The starting design is a 90-residue helical minibinder against phosphoserine phosphatase from Plagiorchiida. Everything said here about structure and binding comes from computed predictions rather than measurements.

Target sequence: MVRRNLICRLQRNNIHVCLVSGGLLPIVHTVAEALNVSMENVYANKLIFAEDGSYVDFDHDVPTCHSDGKARVVADLMHRFGTDIVMIGDGMTDCSACPPARFFVGFGGNVERPAVRAATEYFYTQMDDIADLFEHVGLLKT

Starting binder: GEEIEEFLEKFIELILKLLRLIIKGGSKEEFEELIEEFTKVLKEFFERFDDLSNDIIIKIISIIDNFESYMGAPRGEDPDDVEEDLREFR

Here is the predicted structure of the unmutated complex.
């Protein structure tokens, strides 16, 4: 069966899709595998343990460990791909990645945060509306 | 349907367990066991439902991302407050 979700449609249109998350890498990687997103396009956190196995902290060398980390990832992606980046998200850390992201598209279908709604002209509660936006601007063919 | 709702309940339960381990400072073995269970549940779900709607995919990604601030937060966060936030996603 051909997948028809937005992620698969973007990939079929030769648009790079990246997962940028403060979540733990093994968990985010499992989602990435299901979405056919390669590990080089996944940014996620790692835990650090002491020699005796006790938990120490998150790995602070990973950008997503920091509150401005998603903006730092977007800057890296712009350099890697030589193109502008669109950030899609529902939180303020997603919103504050723009700039350097060219656009922030806010999604309120799961949780609607008033600060996020106020921060963008592109705010939607249905993923089909985001797909329609991308069709209108030529990222997806009809 | 009912199978997707059962998955989301299990998924949220695993997120809460992971958050509690971070807050109290669990061992590497405890984290590895929980993460392995988490990835197994996710893999089984994706294998069973290979044509998921946008809404479900985004909900899974959002849940993982929205509660990660608590994974890096200073100690003292109340897990019950986090559980209330997670239930709003259902």
């Amino acid at each position: 069966m051909v997948r028809r979700n937005l992620i698969c449609r973007l990939q079929r249109n030769n648009i790079h899709v990246c997962l940028v998350s403060g979540g733990l890498l093994p968990i985010v990687h499992t989602v990435a595998e299901a979405l056919n997103v390669s590990m080089e396009n996944v940014y996620a956190n790692k835990l650090i343990f002491a020699e005796d196995g006790s938990y120490v902290d998150f790995d602070h060398d990973v950008p997503t460990c920091h509150s401005d980390g998603k903006a730092r990832v977007v800057a890296d992606l712009m350099h890697r791909f030589g193109t502008d980046i669109v950030m899609i998200g529902d939180g303020m850390t997603d919103c504050s990645a723009c700039p350097p992201a060219r656009f922030f598209v806010g999604f309120g279908g799961n949780v609607e945060r008033p600060a996020v709604r106020a921060a963008t002209e592109y705010f939607y509660t249905q993923m089909d509306d985001i797909a329609d936006l991308f069709e209108h601007v030529g990222l997806l063919k009809t | 349907g009912e199978e997707i709702e059962e998955f989301l309940e299990k998924f949220i339960e695993l997120i809460l367990k992971l958050l509690r381990l971070i807050i109290k400072g669990g061992s590497k073995e405890e984290f590895e066991e929980l993460i392995e269970e988490f990835t197994k549940v996710l893999k089984e779900f994706f294998e069973r439902f290979d044509d998921l709607s946008n809404d479900i995919i985004i909900k899974i990604i959002s849940i993982i991302d929205n509660f990660e601030s608590y994974m890096g937060a200073p100690r003292g966060e109340d897990p019950d407050d986090v559980e209330e936030d997670l239930r709003e996603f259902r």

The binder sits mainly on its second and third helices. Helix 2 offers a hydrophobic stripe: F31 lies against the target's L47, F49 and Y55, while I35, F38, L42 and F46 follow the target helix running from P26 to A34. Near the start of that stripe, binder G26 and K28 form backbone hydrogen bonds with target Y55 and G53.

Helix 3 is more mixed. Its I57, I58, I61 and I64 meet hydrophobic side chains, S62 hydrogen-bonds to target D90, and D65 forms a salt bridge with target K70. Each variant is compared with the baseline, the best design up to that point.

## Variant 1: I22M

With I22M, the binder is predicted to bind the target much as before. In helix 1, isoleucine only grazes target Y55 and F58. The longer, more flexible methionine rests against Y55, and binder M71 picks up target N45. Exchanging these hydrophobic side chains brings no clear benefit, so the starting design remains the baseline.

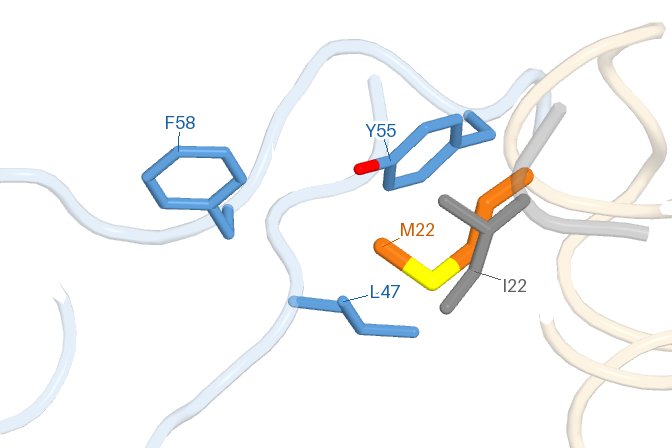
I22M beside target L47, Y55 and F58, with the old side chain gray, the new one orange and target residues blue. Each close-up shows one of several predicted models, with close polar atoms joined by dashes; a bond that most other predictions lack is treated as absent in the text.

## Variant 2: I60R

If I60R is made, the binder is expected to bind far worse. This helix 3 isoleucine merely brushes target V31, and arginine finds no lasting partner. The neighbouring binder I57 lets go of target L35, and binder D50 loses its backbone hydrogen bond to target R3. So large a cost from so marginal a contact suggests that I60 supports the binder's own packing, where a long, charged side chain may not fit.

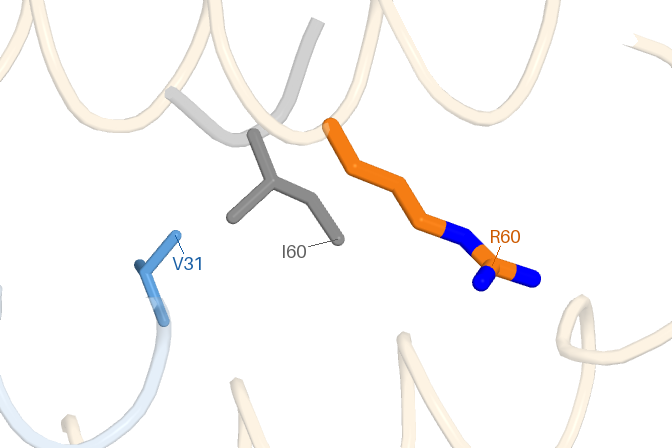
I60R near target V31.

## Variant 3: G25Y and F31H

Against the baseline, G25Y with F31H is predicted to make a much poorer binder. The new loop tyrosine leans on target Y55, but histidine in helix 2 keeps only target L47 and F49 from phenylalanine's patch. The binder repositions, and its G26 loses the backbone hydrogen bond to Y55. A more polar ring may suit this hydrophobic patch poorly, or the loop may need glycine's flexibility; the pair cannot separate these explanations.

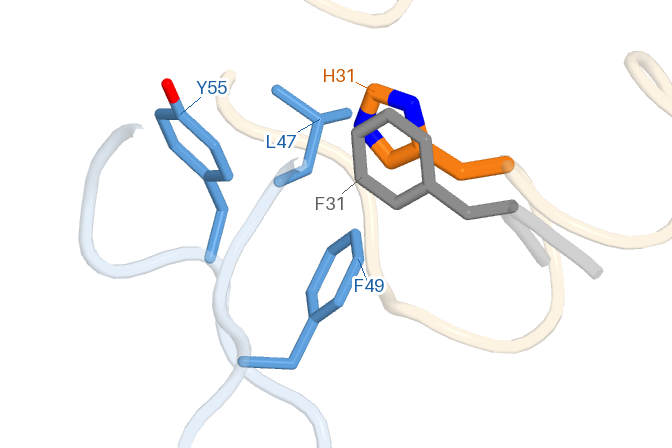
F31H against target L47, F49 and Y55.

## Variant 4: F38K and D51T

The predicted consequence of F38K and D51T for complex formation is a loss. Lysine in helix 2 still reaches target I27, but puts a charge where an aromatic ring covered a hydrophobic side chain. In the following loop, aspartate skims target M1 through R4, whereas threonine skims only V2. Contacts rearrange elsewhere, with binder E68 trading its contact with target G22 for a hydrogen bond to the target's L24 backbone. The charge beside I27 is a plausible cost, though neither edit is tested alone.

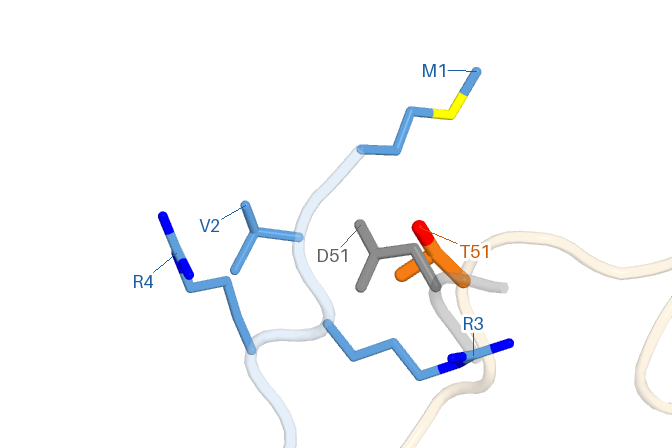
D51T beside target M1, V2, R3 and R4.

## Variant 5: I64N

With I64N, the design likely ranks below the baseline as a binder. Isoleucine in helix 3 rests on target I27. Asparagine keeps that contact and adds target G23, while the binder settles into a different position. The amide gains no hydrogen bond to the target, so it probably makes a poor substitute for hydrocarbon here despite touching more residues.

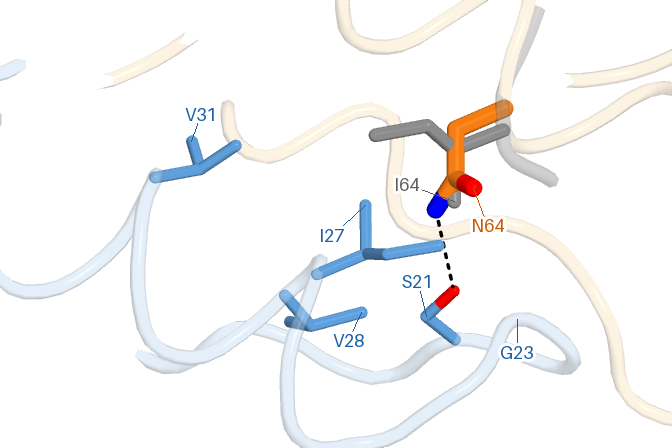
I64N among target S21, G23, I27, V28 and V31.

## Variant 6: S27A

What S27A does, in the prediction, is leave binding about where it was. Both serine and alanine sit at the fringe of target F49 and G53, so the hydroxyl on this loop residue seems dispensable. Binder D50 loses its hydrogen bond to target R3 without an evident penalty, which argues that this bond alone does not explain the result for I60R. The edit is not kept.

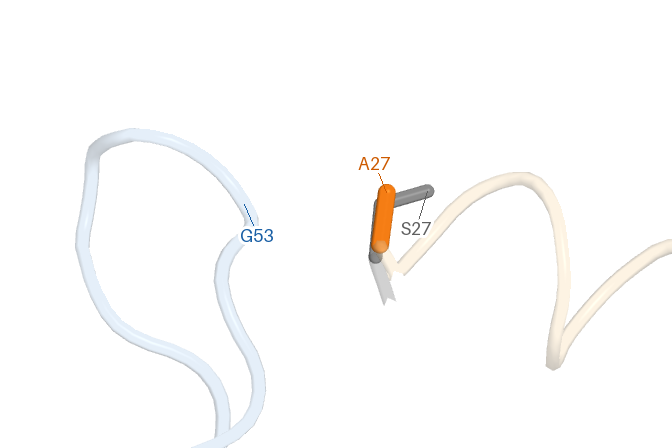
S27A near target G53.

## Variant 7: E88T

Carrying E88T, the binder is modelled as binding about as readily as before. The helix 4 glutamate has only a glancing contact with target N110, and the shorter, neutral threonine has no consistent partner. The charge appears to contribute little, and the baseline stands.

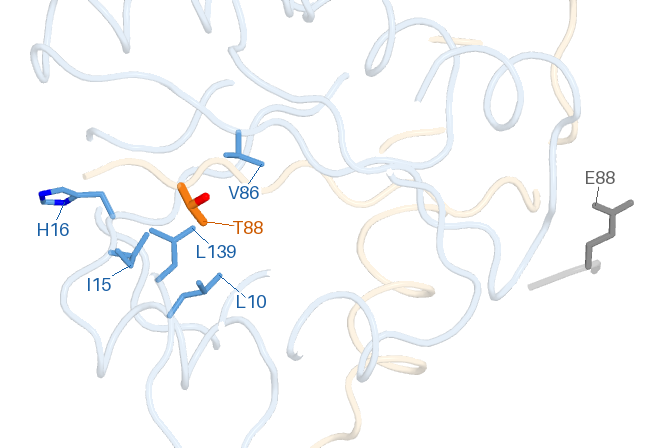
E88T, with the old binder laid onto the new pose and target L10, I15, H16, V86 and L139 drawn.

## Variant 8: D55F

If D55F is made, predicted binding gets worse. Aspartate, early in helix 3, lies just within reach of target M127, while phenylalanine settles against target F107 and G109. The added contact does not explain the decline. One possibility is that the ring is too bulky here; another is that the binder misses an acidic residue near the helix's amino end, where negative charge is often stabilizing.

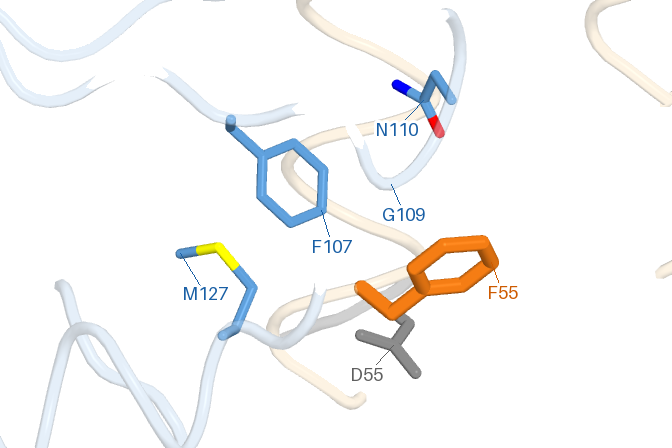
D55F beside target F107, G109, N110 and M127.

## Variant 9: E68G

Against the baseline, E68G is predicted to give a better binder. Glutamate, late in helix 3, presses against target G22, whereas glycine only lightly meets G22 and G23. Binder L42 also gains target V31. This target loop presents mostly backbone, so removing a long, charged side chain may relieve crowding, enough to outweigh glycine's usual cost in a helix. E68G enters the baseline.

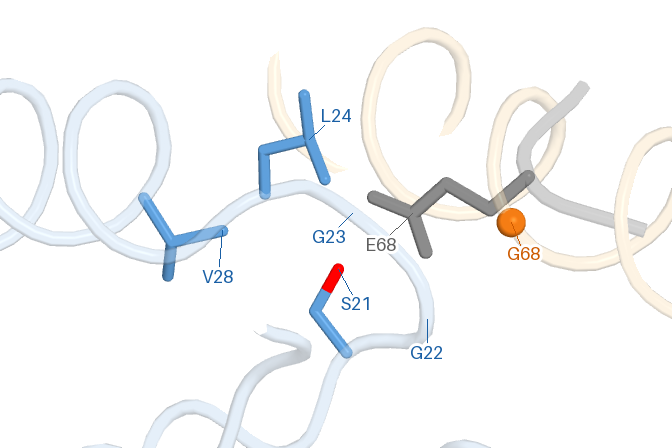
E68G beside target S21, G22, G23, L24 and V28.

## Variant 10: I60F

For I60F, the computed effect on complex formation is a large loss. Phenylalanine fails to keep even isoleucine's faint contact with target V31. Binder L42 loses V31 too, and binder D50 loses its bond to target R3. Since an aromatic ring fares badly just as arginine does, charge cannot be the whole explanation. The position probably needs isoleucine's compact, branched shape.

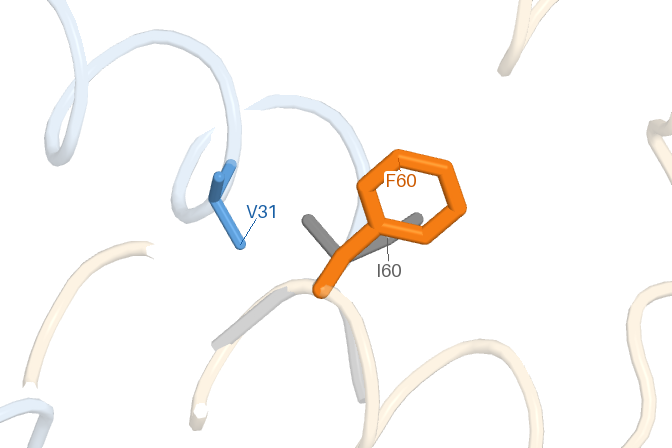
I60F near target V31.

## Variant 11: F67V and M71R

With F67V and M71R, the design likely ranks above the baseline as a binder. At position 67 in helix 3, valine gives up phenylalanine's firm contact with target L24 and only skirts that loop. In the binder loop beyond, arginine keeps methionine's contact with target F58 and reaches target C65, hydrogen-bonding to its backbone. Binder G68 now forms a backbone hydrogen bond with target G22.

These gains come at the expense of binder L42 against target V31, binder N66's bond to target R113, and binder F89 against target V111. A smaller side chain may let the helix approach while arginine secures its end, but the credit belongs to the pair. Both edits carry forward.

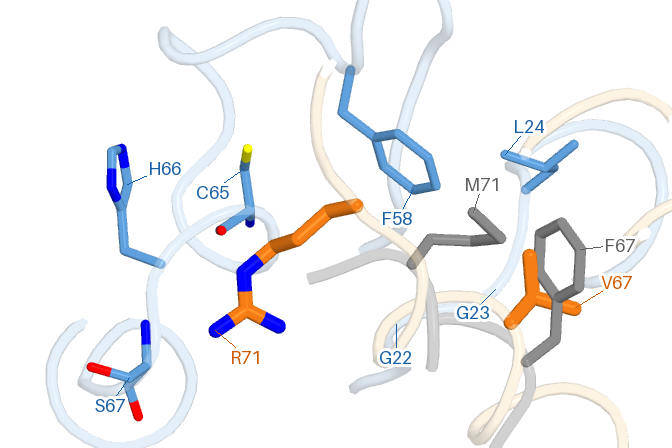
M71R and F67V among target G22, G23, L24, F58, C65, H66 and S67.

## Variant 12: I22M and K59E

What I22M and K59E do together is reduce predicted binding. In this baseline, isoleucine already contacts target Y55 and F58, and methionine does the same. Glutamate in helix 3 keeps lysine's contact with target N110. The binder moves, gaining a salt bridge from its R71 to target D57 but losing the contact between its E88 and target V111. I22M was neutral earlier, so the charge reversal is the likelier cause, although the background has changed since then.

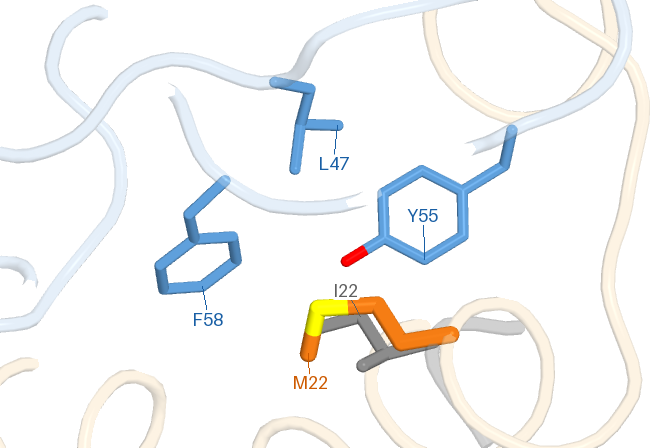
I22M beside target L47, Y55 and F58.

## Variant 13: L18Y and F46H

Given L18Y and F46H, the binder is predicted to bind much less readily. Tyrosine in helix 1 meets target L24, as leucine does. In helix 2, histidine retains target A34 but loses phenylalanine's contact with target V31. Binder K43 also leaves target T30, and the bond between binder G68 and target G22 disappears, despite new contacts at target N110 and V111. Weaker hydrophobic cover of V31 and extra bulk at position 18 could both contribute.

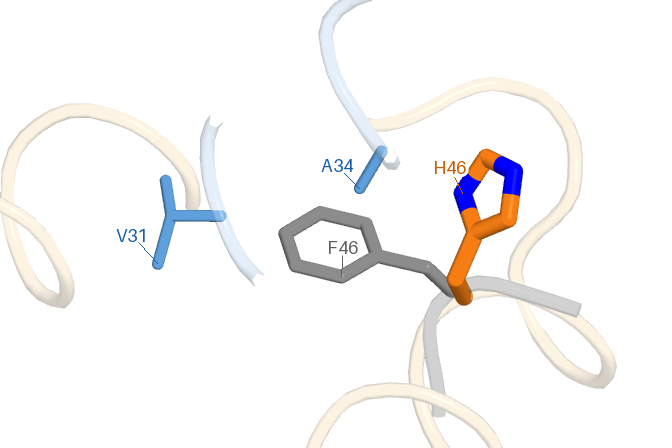
F46H against target V31 and A34.

## Variant 14: G26Y and D55Y

If G26Y and D55Y are made, the binder is expected to bind far worse. Tyrosine at loop position 26 lies across target L47, F49 and Y55, but glycine's backbone hydrogen bond is gone and binder F31 loses target Y55. The new ring seems to compete for a patch already occupied. The tyrosine at binder position 55 meets target F107, echoing the unhelpful D55F. Binder G68 also loses its bond to target G22. Either edit could account for the decline.

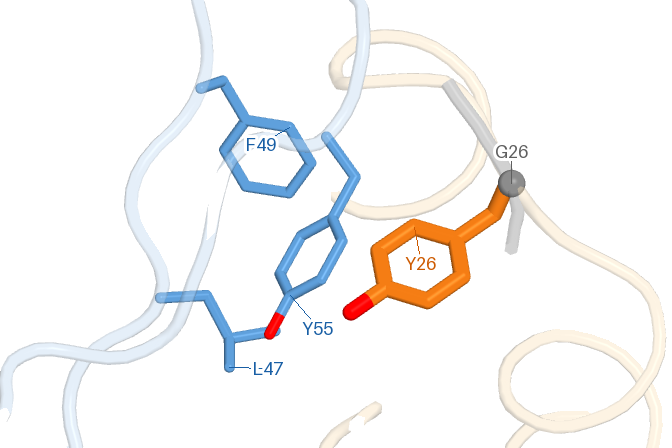
G26Y against target L47, F49 and Y55.

## Variant 15: F31L and F46P

Against the baseline, F31L with F46P is predicted to leave a far poorer binder. The edits remove the helix 2 rings that cover target L47, F49 and Y55 at one end and target V31 and A34 at the other. The complex cannot be modelled with confidence, so the new contacts are unknown. Proline lacks a backbone NH and may disrupt the helix, making this a weak test of leucine at position 31.

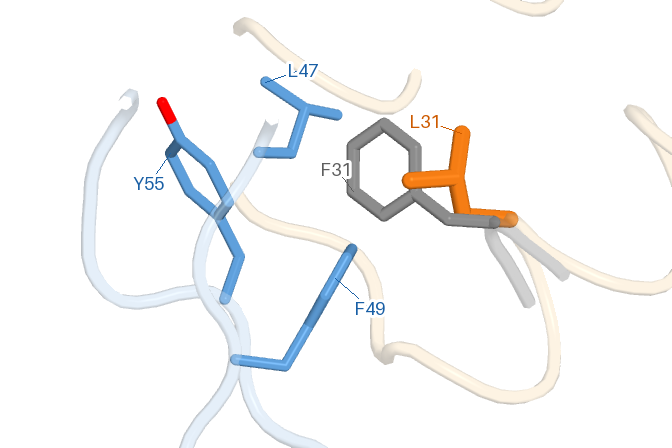
F31L with target L47, F49 and Y55.

## Variant 16: K28Q and N54D

The predicted consequence of K28Q and N54D for complex formation is a gain. Glutamine in helix 2 preserves lysine's contacts with target F49 and G53, including the backbone hydrogen bond. Aspartate in helix 3 preserves asparagine's contacts with target N5, L6 and M127 and its bond to the L6 backbone. Binder D55 now rests against target M127, but binder D54 sits near target D128, a potentially repulsive pairing. These modest changes do not clearly explain the gain or show which edit supplies it. Both are kept.

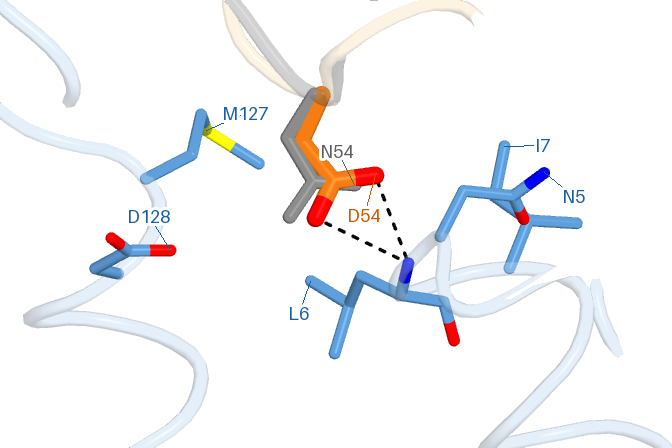
N54D among target N5, L6, I7, M127 and D128.

## The final design

The best design overall combines K28Q, N54D, F67V, E68G and M71R. It is predicted to bind far better than the starting design, and its interface is modelled with confidence.

Final binder: GEEIEEFLEKFIELILKLLRLIIKGGSQEEFEELIEEFTKVLKEFFERFDDLSDDIIIKIISIIDNVGSYRGAPRGEDPDDVEEDLREFR

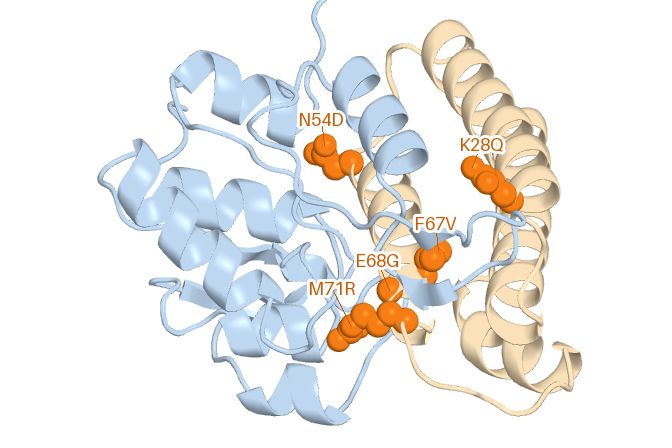
The whole final complex, with the target pale blue, the binder pale orange and side chains that differ from the start as orange spheres.

## What the target wants

The predictions favor a hydrophobic stripe along the binder's helix 2: F31 on target L47, F49 and Y55, F38 on target I27, and F46 on target V31 and A34. Every variant replacing one of these rings fares worse, though always alongside another edit. Single edits give firmer support for keeping isoleucine at binder positions 60 and 64, and aspartate rather than an aromatic residue at 55.

The favored design also bonds to the target's backbone, through binder G26 to Y55, Q28 to G53, D54 to L6, G68 to G22 and R71 to C65. That calls for small side chains at binder positions 67 and 68, facing the target's glycine loop, and a long hydrogen-bond donor at 71. Binder S62 and D65 keep their polar links to target D90 and K70 from start to finish, but are never varied.

The changes to avoid, on these predictions, are polar substitutions facing target I27, bulk at binder position 60 and aromatic rings added around the edges. Tyrosine at binder position 25 or 26, glutamate at 59 and proline at 46 are all suspect from paired edits. Extra contact alone is a poor guide here, and the favored designs preserve the hydrophobic stripe while leaving room for the two backbones to meet.